Interviewer: A phenylalanine stands out on a helix of our target, a YfiR family protein from Sphaerotilaceae, offering a hydrophobic surface to an 81-residue minibinder.

The target is: MSAWLRLILFSTLLWGGDRVWAQAVPEYTMKATYLYNFMVFAQWPAPEPGEPLNLCVLGSDPFGSALDGLQGKPVNGRRLQVQRLRGYAGVRRCHLLFIAEGEIPNLSLIHSALGEAPVLTVADTPAPGLGIVLAVEGKRLVFDVSLSRVKRSGVELSSKVLQLARSTQ

The starting binder is: MTKEERMKEIVKELIKILEEIGGEDDDVDFAIQYLEMYLMFPDLGNAGFAIEIMEPKFDDPRIRELLKEFKKLYKELEEEE

Structure prediction before any mutation:
């Protein structure tokens, strides 16, 4: 047995310790879980029993397969449907609209396209006029809620979600 | 004890084990945060997420046995719906 083979085995044991990389919880998997829970603990006006709940992404999708895992999940007797939007057509049919970073400069256009539609807007880039903003603070995912924006949209968030927020403004 | 109650007890035990293992990086802290999310919002969607997060990440024998039972209960509840 050459010394080189022993070094390789010892390196793989140290590399096995580096399996921390393979055990990391992806940031966007955690954010997807929060989007799911926002939808479970929100209520939209004029309930539509049996109709899908639309989780939309506008702009470049940062979630990838993490959102695909949400497709068809149960939400209070309805099912979640993932929609990836290429433009502003259809934003009014969303229940939750995640606005990707690249679309944040276009918020005034997005709000015009939404009109009075009861859509919960979420992003992970801070900007005025968003319902919920996700952020990472140290080792935890956190979020801020604009109560005035959510109320104005006509979407109601459970007090359970509001109690978890870093801030409610 | 209902299946849902047993699933919550399993998650509480998983958190205790993760706290004992600890971590010098973010992985253990994020895993605990996922499990805490399930305790606050214990629905089948979040149960599925807990399995997806925990199953490939930790090879502790205690965790594996608890996840085996949790996964069995999850599948039973999924079939009832």
């Amino acid at each position: 047995m050459s010394a080189w083979l022993r070094l390789i085995l010892f390196s793989t044991l140290l590399w096995g310790g580096d399996r921390v990389w393979a055990q990391a919880v992806p940031e966007y998997t955690m954010k997807a879980t929060y989007l799911y829970n926002f939808m479970v603990f929100a209520q939209w006006p004029a309930p539509e029993p049996g109709e899908p709940l639309n989780l939309c992404v506008l702009g470049s999708d940062p979630f990838g397969s993490a959102l695909d895992g949400l497709q068809g999940k149960p939400v209070n007797g309805r099912r979640l449907q993932v929609q990836r939007l290429r433009g502003y057509a259809g934003v009014r049919r969303c229940h939750l609209l995640f606005i990707a970073e690249g679309e944040i400069p276009n918020l005034s256009l997005i709000h015009s396209a939404l009109g009075e539609a009861p859509v919960l807007t979420v992003a992970d880039t801070p900007a005025p006029g968003l319902g919920i903003v996700l952020a990472v603070e140290g080792k935890r995912l956190v979020f801020d809620v604009s109560l005035s924006r959510v109320k104005r949209s006509g979407v109601e968030l459970s007090s359970k979600v509001l109690q978890l927020a870093r801030s409610t403004q | 004890m209902t299946k849902e109650e047993r699933m919550k007890e399993i998650v509480k035990e998983l958190i205790k084990i993760l706290e004992e293992i600890g971590g010098e990086d973010d992985d253990v802290d994020f895993a605990i945060q996922y499990l805490e999310m399930y305790l606050m919002f214990p629905d089948l969607g979040n149960a599925g997420f807990a399995i997806e997060i925990m199953e490939p990440k930790f090879d502790d024998p205690r965790i594996r046995e608890l996840l085996k039972e949790f996964k069995k209960l999850y599948k039973e509840l999924e079939e009832e719906e």

Designer: Every structure and outcome here is computed rather than measured, so any statement about binding is a prediction.

Interviewer: What does Lys57Asn do in the binder's third helix?

Designer: It ranks about the same, so the starting design remains the baseline. Lysine grazes target Pro26, while asparagine rests against target Gln23 and hydrogen-bonds to its backbone, with no net benefit.

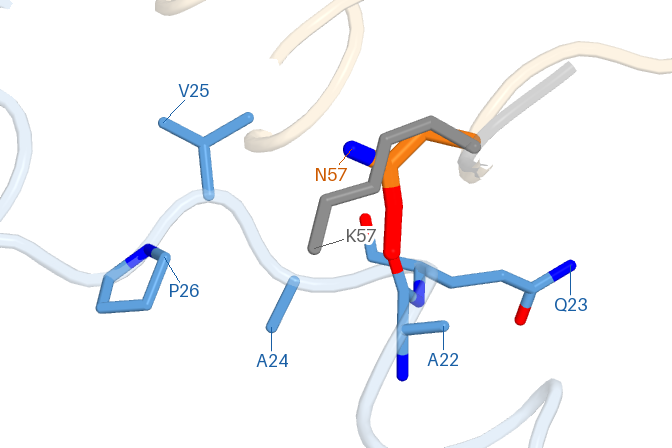
Lys57Asn near target Gln23 and Pro26, with the old side chain gray, the new one orange and target residues blue. Dashes in these pictures mark polar contacts in a single prediction; the discussion ignores those that don't recur across predictions.

Interviewer: And Met37Thr, in the second helix?

Designer: It is predicted to be tolerated, without gain, and isn't kept. The shorter threonine hardly reaches target Thr33 and Tyr34, where methionine packs. A new salt bridge from binder Asp26 to target Lys139 may compensate.

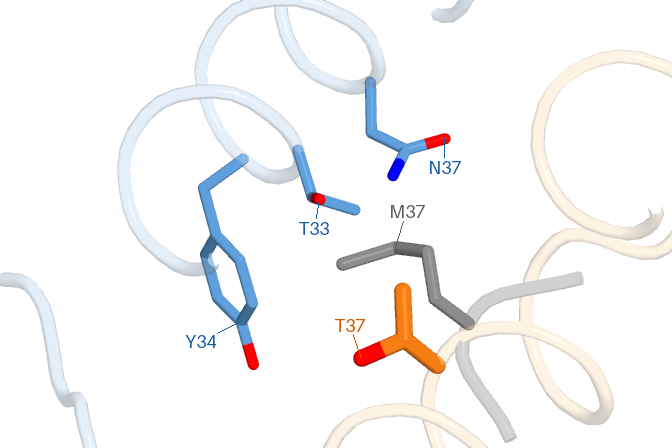
Met37Thr with target Thr33, Tyr34 and Asn37.

Interviewer: What about Asp27Val, in the same helix?

Designer: The ranking is essentially unchanged, so aspartate stays. It has no steady partner, and valine's added contact with target Ala22 apparently counts for little.

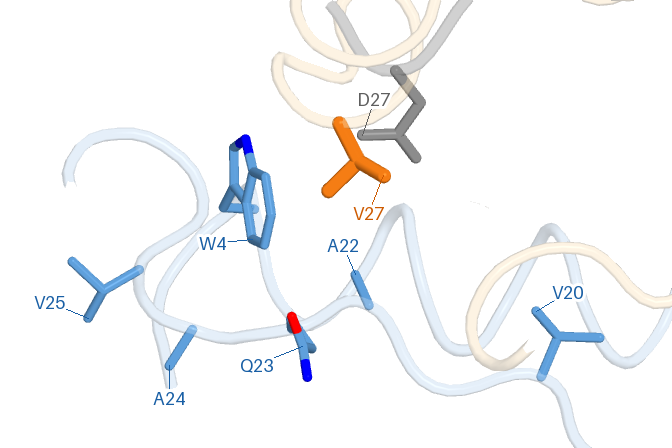
Asp27Val with target Ala22, Gln23 and Val25.

Interviewer: How does Phe30Tyr/Asp43Val fare?

Designer: The modelled interface improves, and this becomes the baseline. In the second helix, Tyr30 packs against target Pro26, where phenylalanine made only glancing contacts elsewhere. Loop position 43 trades target Tyr36 for target Phe41, a plausible partner for nonpolar valine. The pose shifts and binder Gln33 loses its hydrogen bonds to the target. Neither substitution can be credited alone.

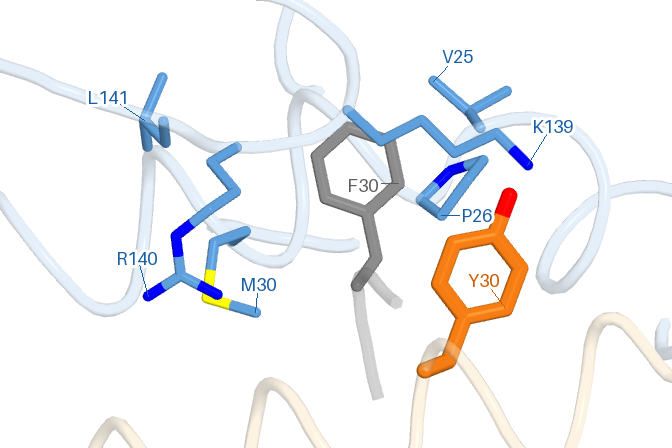
Phe30Tyr with target Pro26, Met30 and Lys139.

Interviewer: And Phe41Glu/Phe49Tyr?

Designer: It ranks far worse, with no reliable bound structure. In the baseline, the binder's loop residue Phe41 nestles among target Tyr34, Asn37, Phe41, Val161 and Leu164. Its third-helix Phe49 meets target Thr33, Tyr36, Leu70 and Lys73. Burying a charge or a hydroxyl in these patches could be costly.

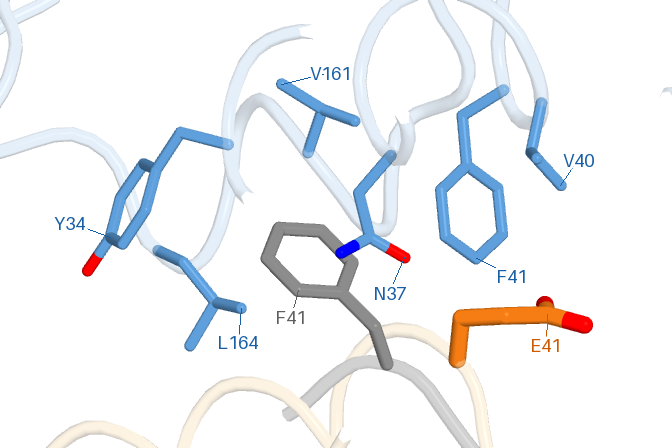
Phe41Glu with target Phe41, Val161 and Leu164.

Interviewer: What happens with Gln33Val/Pro56Trp?

Designer: The calculation strongly disfavors it and cannot place the binder convincingly. Binder Gln33, in the second helix, only brushes target Met30 and Lys139, and binder Pro56, in the third, has no lasting contact. Those contacts don't explain the loss.

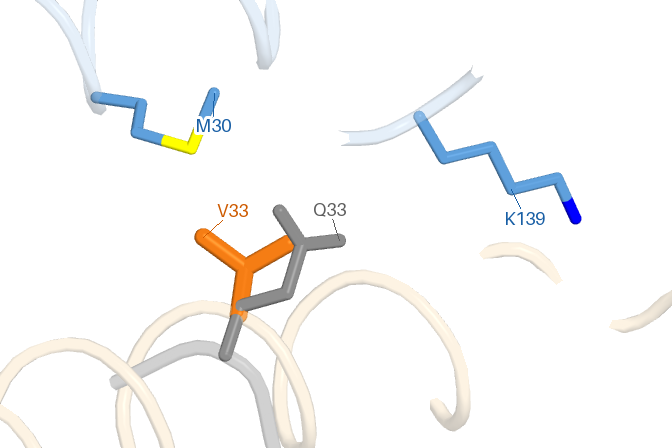
Gln33Val with target Met30 and Lys139.

Interviewer: And Met40Leu/Pro56Ile?

Designer: It is expected to hurt badly, leaving the docking uncertain. The binder's second-helix Met40 lies against target Leu164, and branched leucine may fit less well. Alternatively, replacing the proline may alter the binder's own shape.

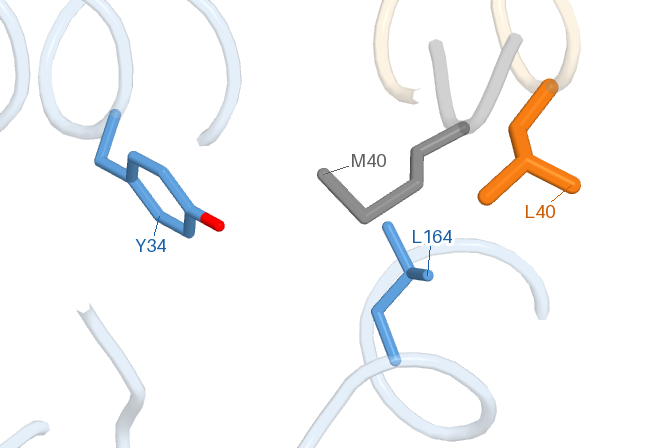
Met40Leu with target Tyr34 and Leu164.

Interviewer: What about Phe41Tyr/Asn46His?

Designer: The modelled interface deteriorates sharply, and no dependable pose emerges. Binder Asn46, in the third helix, hydrogen-bonds to target Asn37. The larger histidine might disrupt that, but the tyrosine could also be responsible.

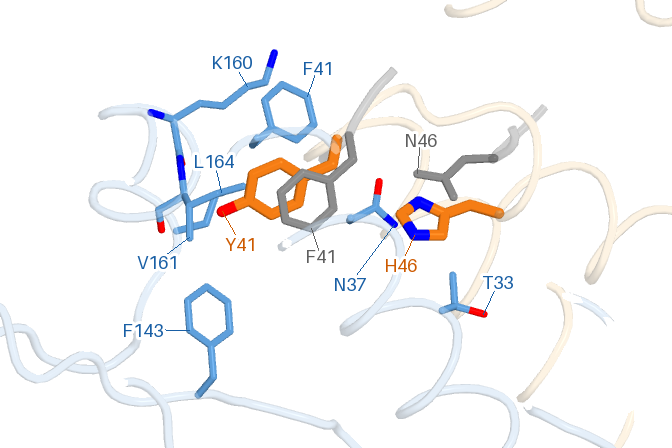
Phe41Tyr/Asn46His laid onto the baseline pose, with target Asn37, Phe41 and Leu164.

Interviewer: How does Val43Tyr/Pro56Leu compare?

Designer: It ranks worse and is dropped. Tyrosine keeps valine's contact with target Phe41 and adds target Tyr36 and Val40, while leucine, like proline, finds no steady partner. The pose shifts, moving binder Tyr30 from target Pro26 to Val25 and Met30. More contacts need not mean a better fit.

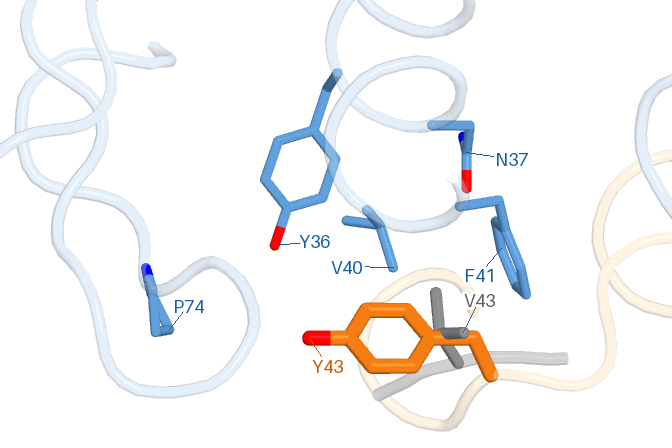
Val43Tyr with target Tyr36, Val40 and Phe41.

Interviewer: And Phe41Tyr alone?

Designer: It is predicted to be severely damaging. One added hydroxyl is enough to lose a credible pose, suggesting that the pocket around target Phe41, Val161 and Leu164 cannot accommodate the extra length or polarity.

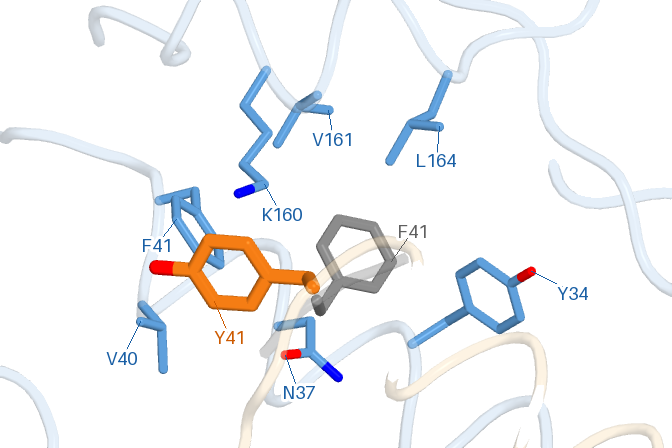
Phe41Tyr laid onto the baseline pose, with target Phe41, Val161 and Leu164.

Interviewer: What does Asp29Glu/Phe41Leu do?

Designer: It is strongly favored by the calculation and becomes the baseline. Leucine keeps target Asn37, Phe41 and Leu164 as partners, exchanging Tyr34 and Val161 for Lys160, so a compact nonpolar group seems to suit the pocket. In the second helix, aspartate scarcely reached target Lys139, whereas the longer glutamate packs there and forms a salt bridge with target Arg140.

Binder Gln33 also regains its hydrogen bond to the backbone of target Leu141, and binder Glu24 gains a backbone hydrogen bond to target Lys139. The credit belongs to the pair.

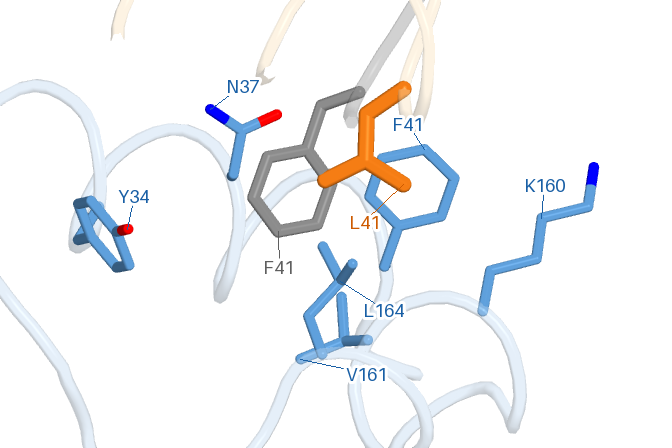
Phe41Leu with target Asn37, Phe41, Lys160 and Leu164.

Interviewer: And Tyr30Gly/Gln33Tyr?

Designer: This variant ranks far worse, with no trustworthy placement. Glycine removes the ring lying against target Val25 and Met30, and may loosen the helix. Tyrosine probably cannot reproduce glutamine's hydrogen bonds to the backbone of target Lys139 and Leu141. Either change could be to blame.

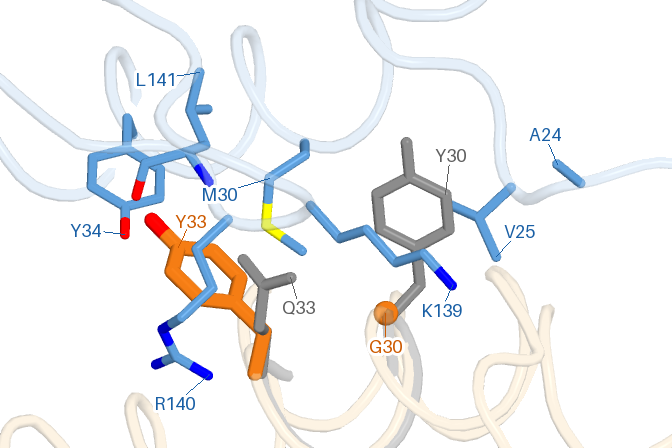
Tyr30Gly/Gln33Tyr laid onto the baseline pose, with target Val25, Met30, Lys139 and Leu141.

Interviewer: What about Asn46Thr?

Designer: It is expected to hurt greatly, and the bound arrangement becomes uncertain. Threonine is polar too, but it is shorter and branched, so it probably misses asparagine's hydrogen bond to target Asn37.

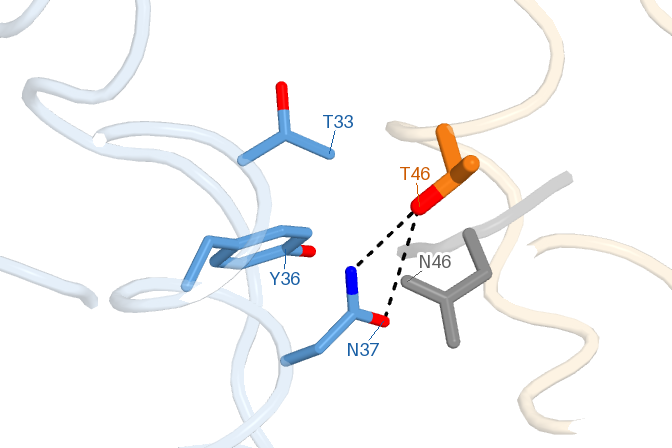
Asn46Thr with target Thr33, Tyr36 and Asn37.

Interviewer: How does Glu24Ala/Gln33Ile fare?

Designer: It is heavily disfavored, yielding no convincing complex. The binder's loop residue Glu24 makes a backbone hydrogen bond to target Lys139, which alanine could in principle retain. Isoleucine lacks the amide that glutamine offers the target backbone, making it the likelier cause, though the variant doesn't isolate it.

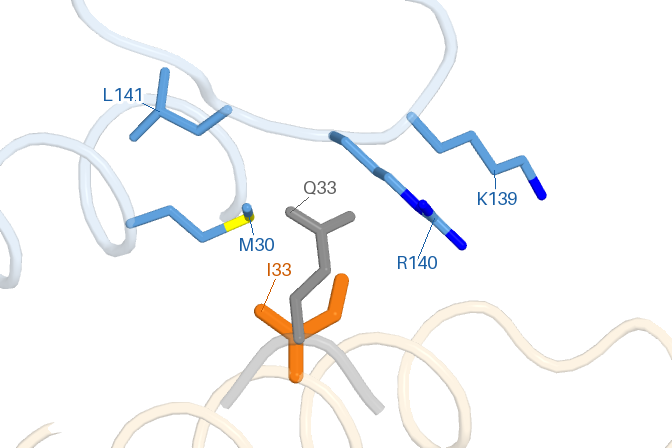
Gln33Ile with target Met30, Lys139, Arg140 and Leu141.

Interviewer: And Tyr34Asn/Phe49Trp?

Designer: The modelled interface deteriorates drastically, leaving no clear pose. The binder's second-helix Tyr34 covers target Val25, Met30 and Thr33 and hydrogen-bonds to the backbone of target Thr29 and Met30. Asparagine may be too short for that, while tryptophan may crowd the patch by target Tyr36 and Leu70.

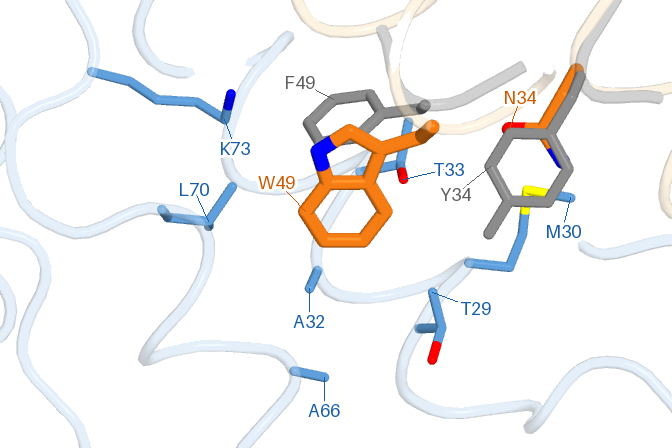
Tyr34Asn/Phe49Trp laid onto the baseline pose, with target Met30, Thr33, Leu70 and Lys73.

Interviewer: What happens with Ile53Tyr, in the third helix?

Designer: It is predicted to be highly advantageous and is kept. Isoleucine touches target Val25, yet tyrosine has no persistent target contact. Binder Tyr30 gains packing against target Glu27, so the effect may be indirect, but the contacts don't explain its size.

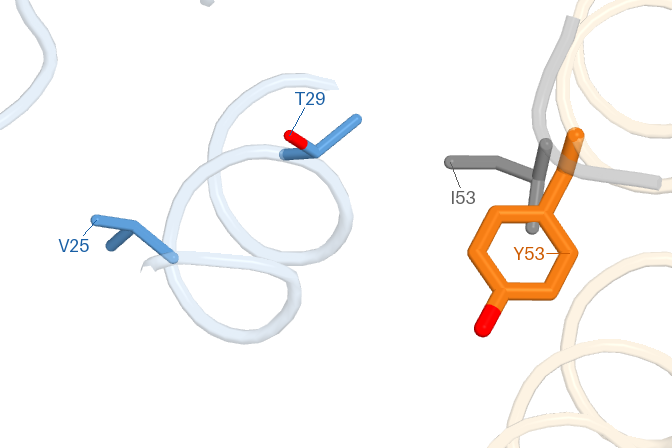
Ile53Tyr with target Val25 and Thr29.

Interviewer: Which design ranks best overall?

Designer: The one carrying Asp29Glu/Phe30Tyr/Phe41Leu/Asp43Val/Ile53Tyr. It ranks far better than the start, and its interface is confidently predicted.

Its sequence is: MTKEERMKEIVKELIKILEEIGGEDDDVEYAIQYLEMYLMLPVLGNAGFAIEYMEPKFDDPRIRELLKEFKKLYKELEEEE

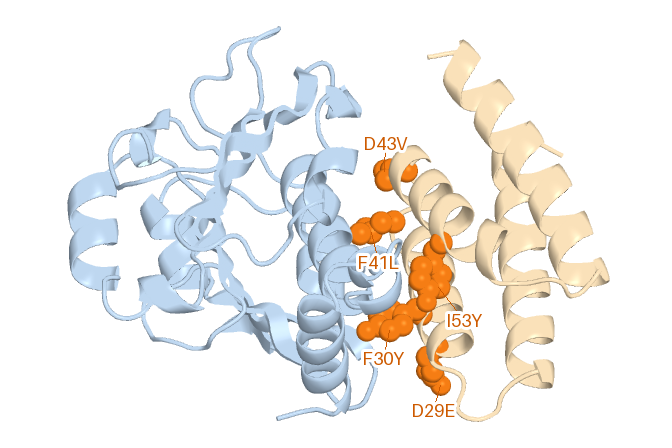
The whole final complex, with the target pale blue, the binder pale orange and side chains that differ from the start as orange spheres.

Interviewer: So what does this target want from a binder?

Designer: The predictions favor nonpolar side chains around target Phe41 and Leu164, supplied by binder Met40, Leu41 and Val43. They favor keeping the binder's Tyr30 and Tyr34 rings over target Met30, and its Phe49 against target Tyr36 and Leu70. Tyrosine is also preferred at binder position 53, despite lacking a steady partner.

Polar contacts complete the favored interface. Binder Asn46 pairs with target Asn37, and binder Gln33 with the backbone of target Lys139 and Leu141. The binder's acidic Asp26, Glu29 and Glu36 face target Lys139 and Arg140.

The clearest things to avoid in the binder are tyrosine at 41 and threonine at 46. Variants that put a charge at 41 or replace Gln33, Tyr34, Met40, Phe49 or Pro56 also rank worse, though that evidence comes only from paired substitutions.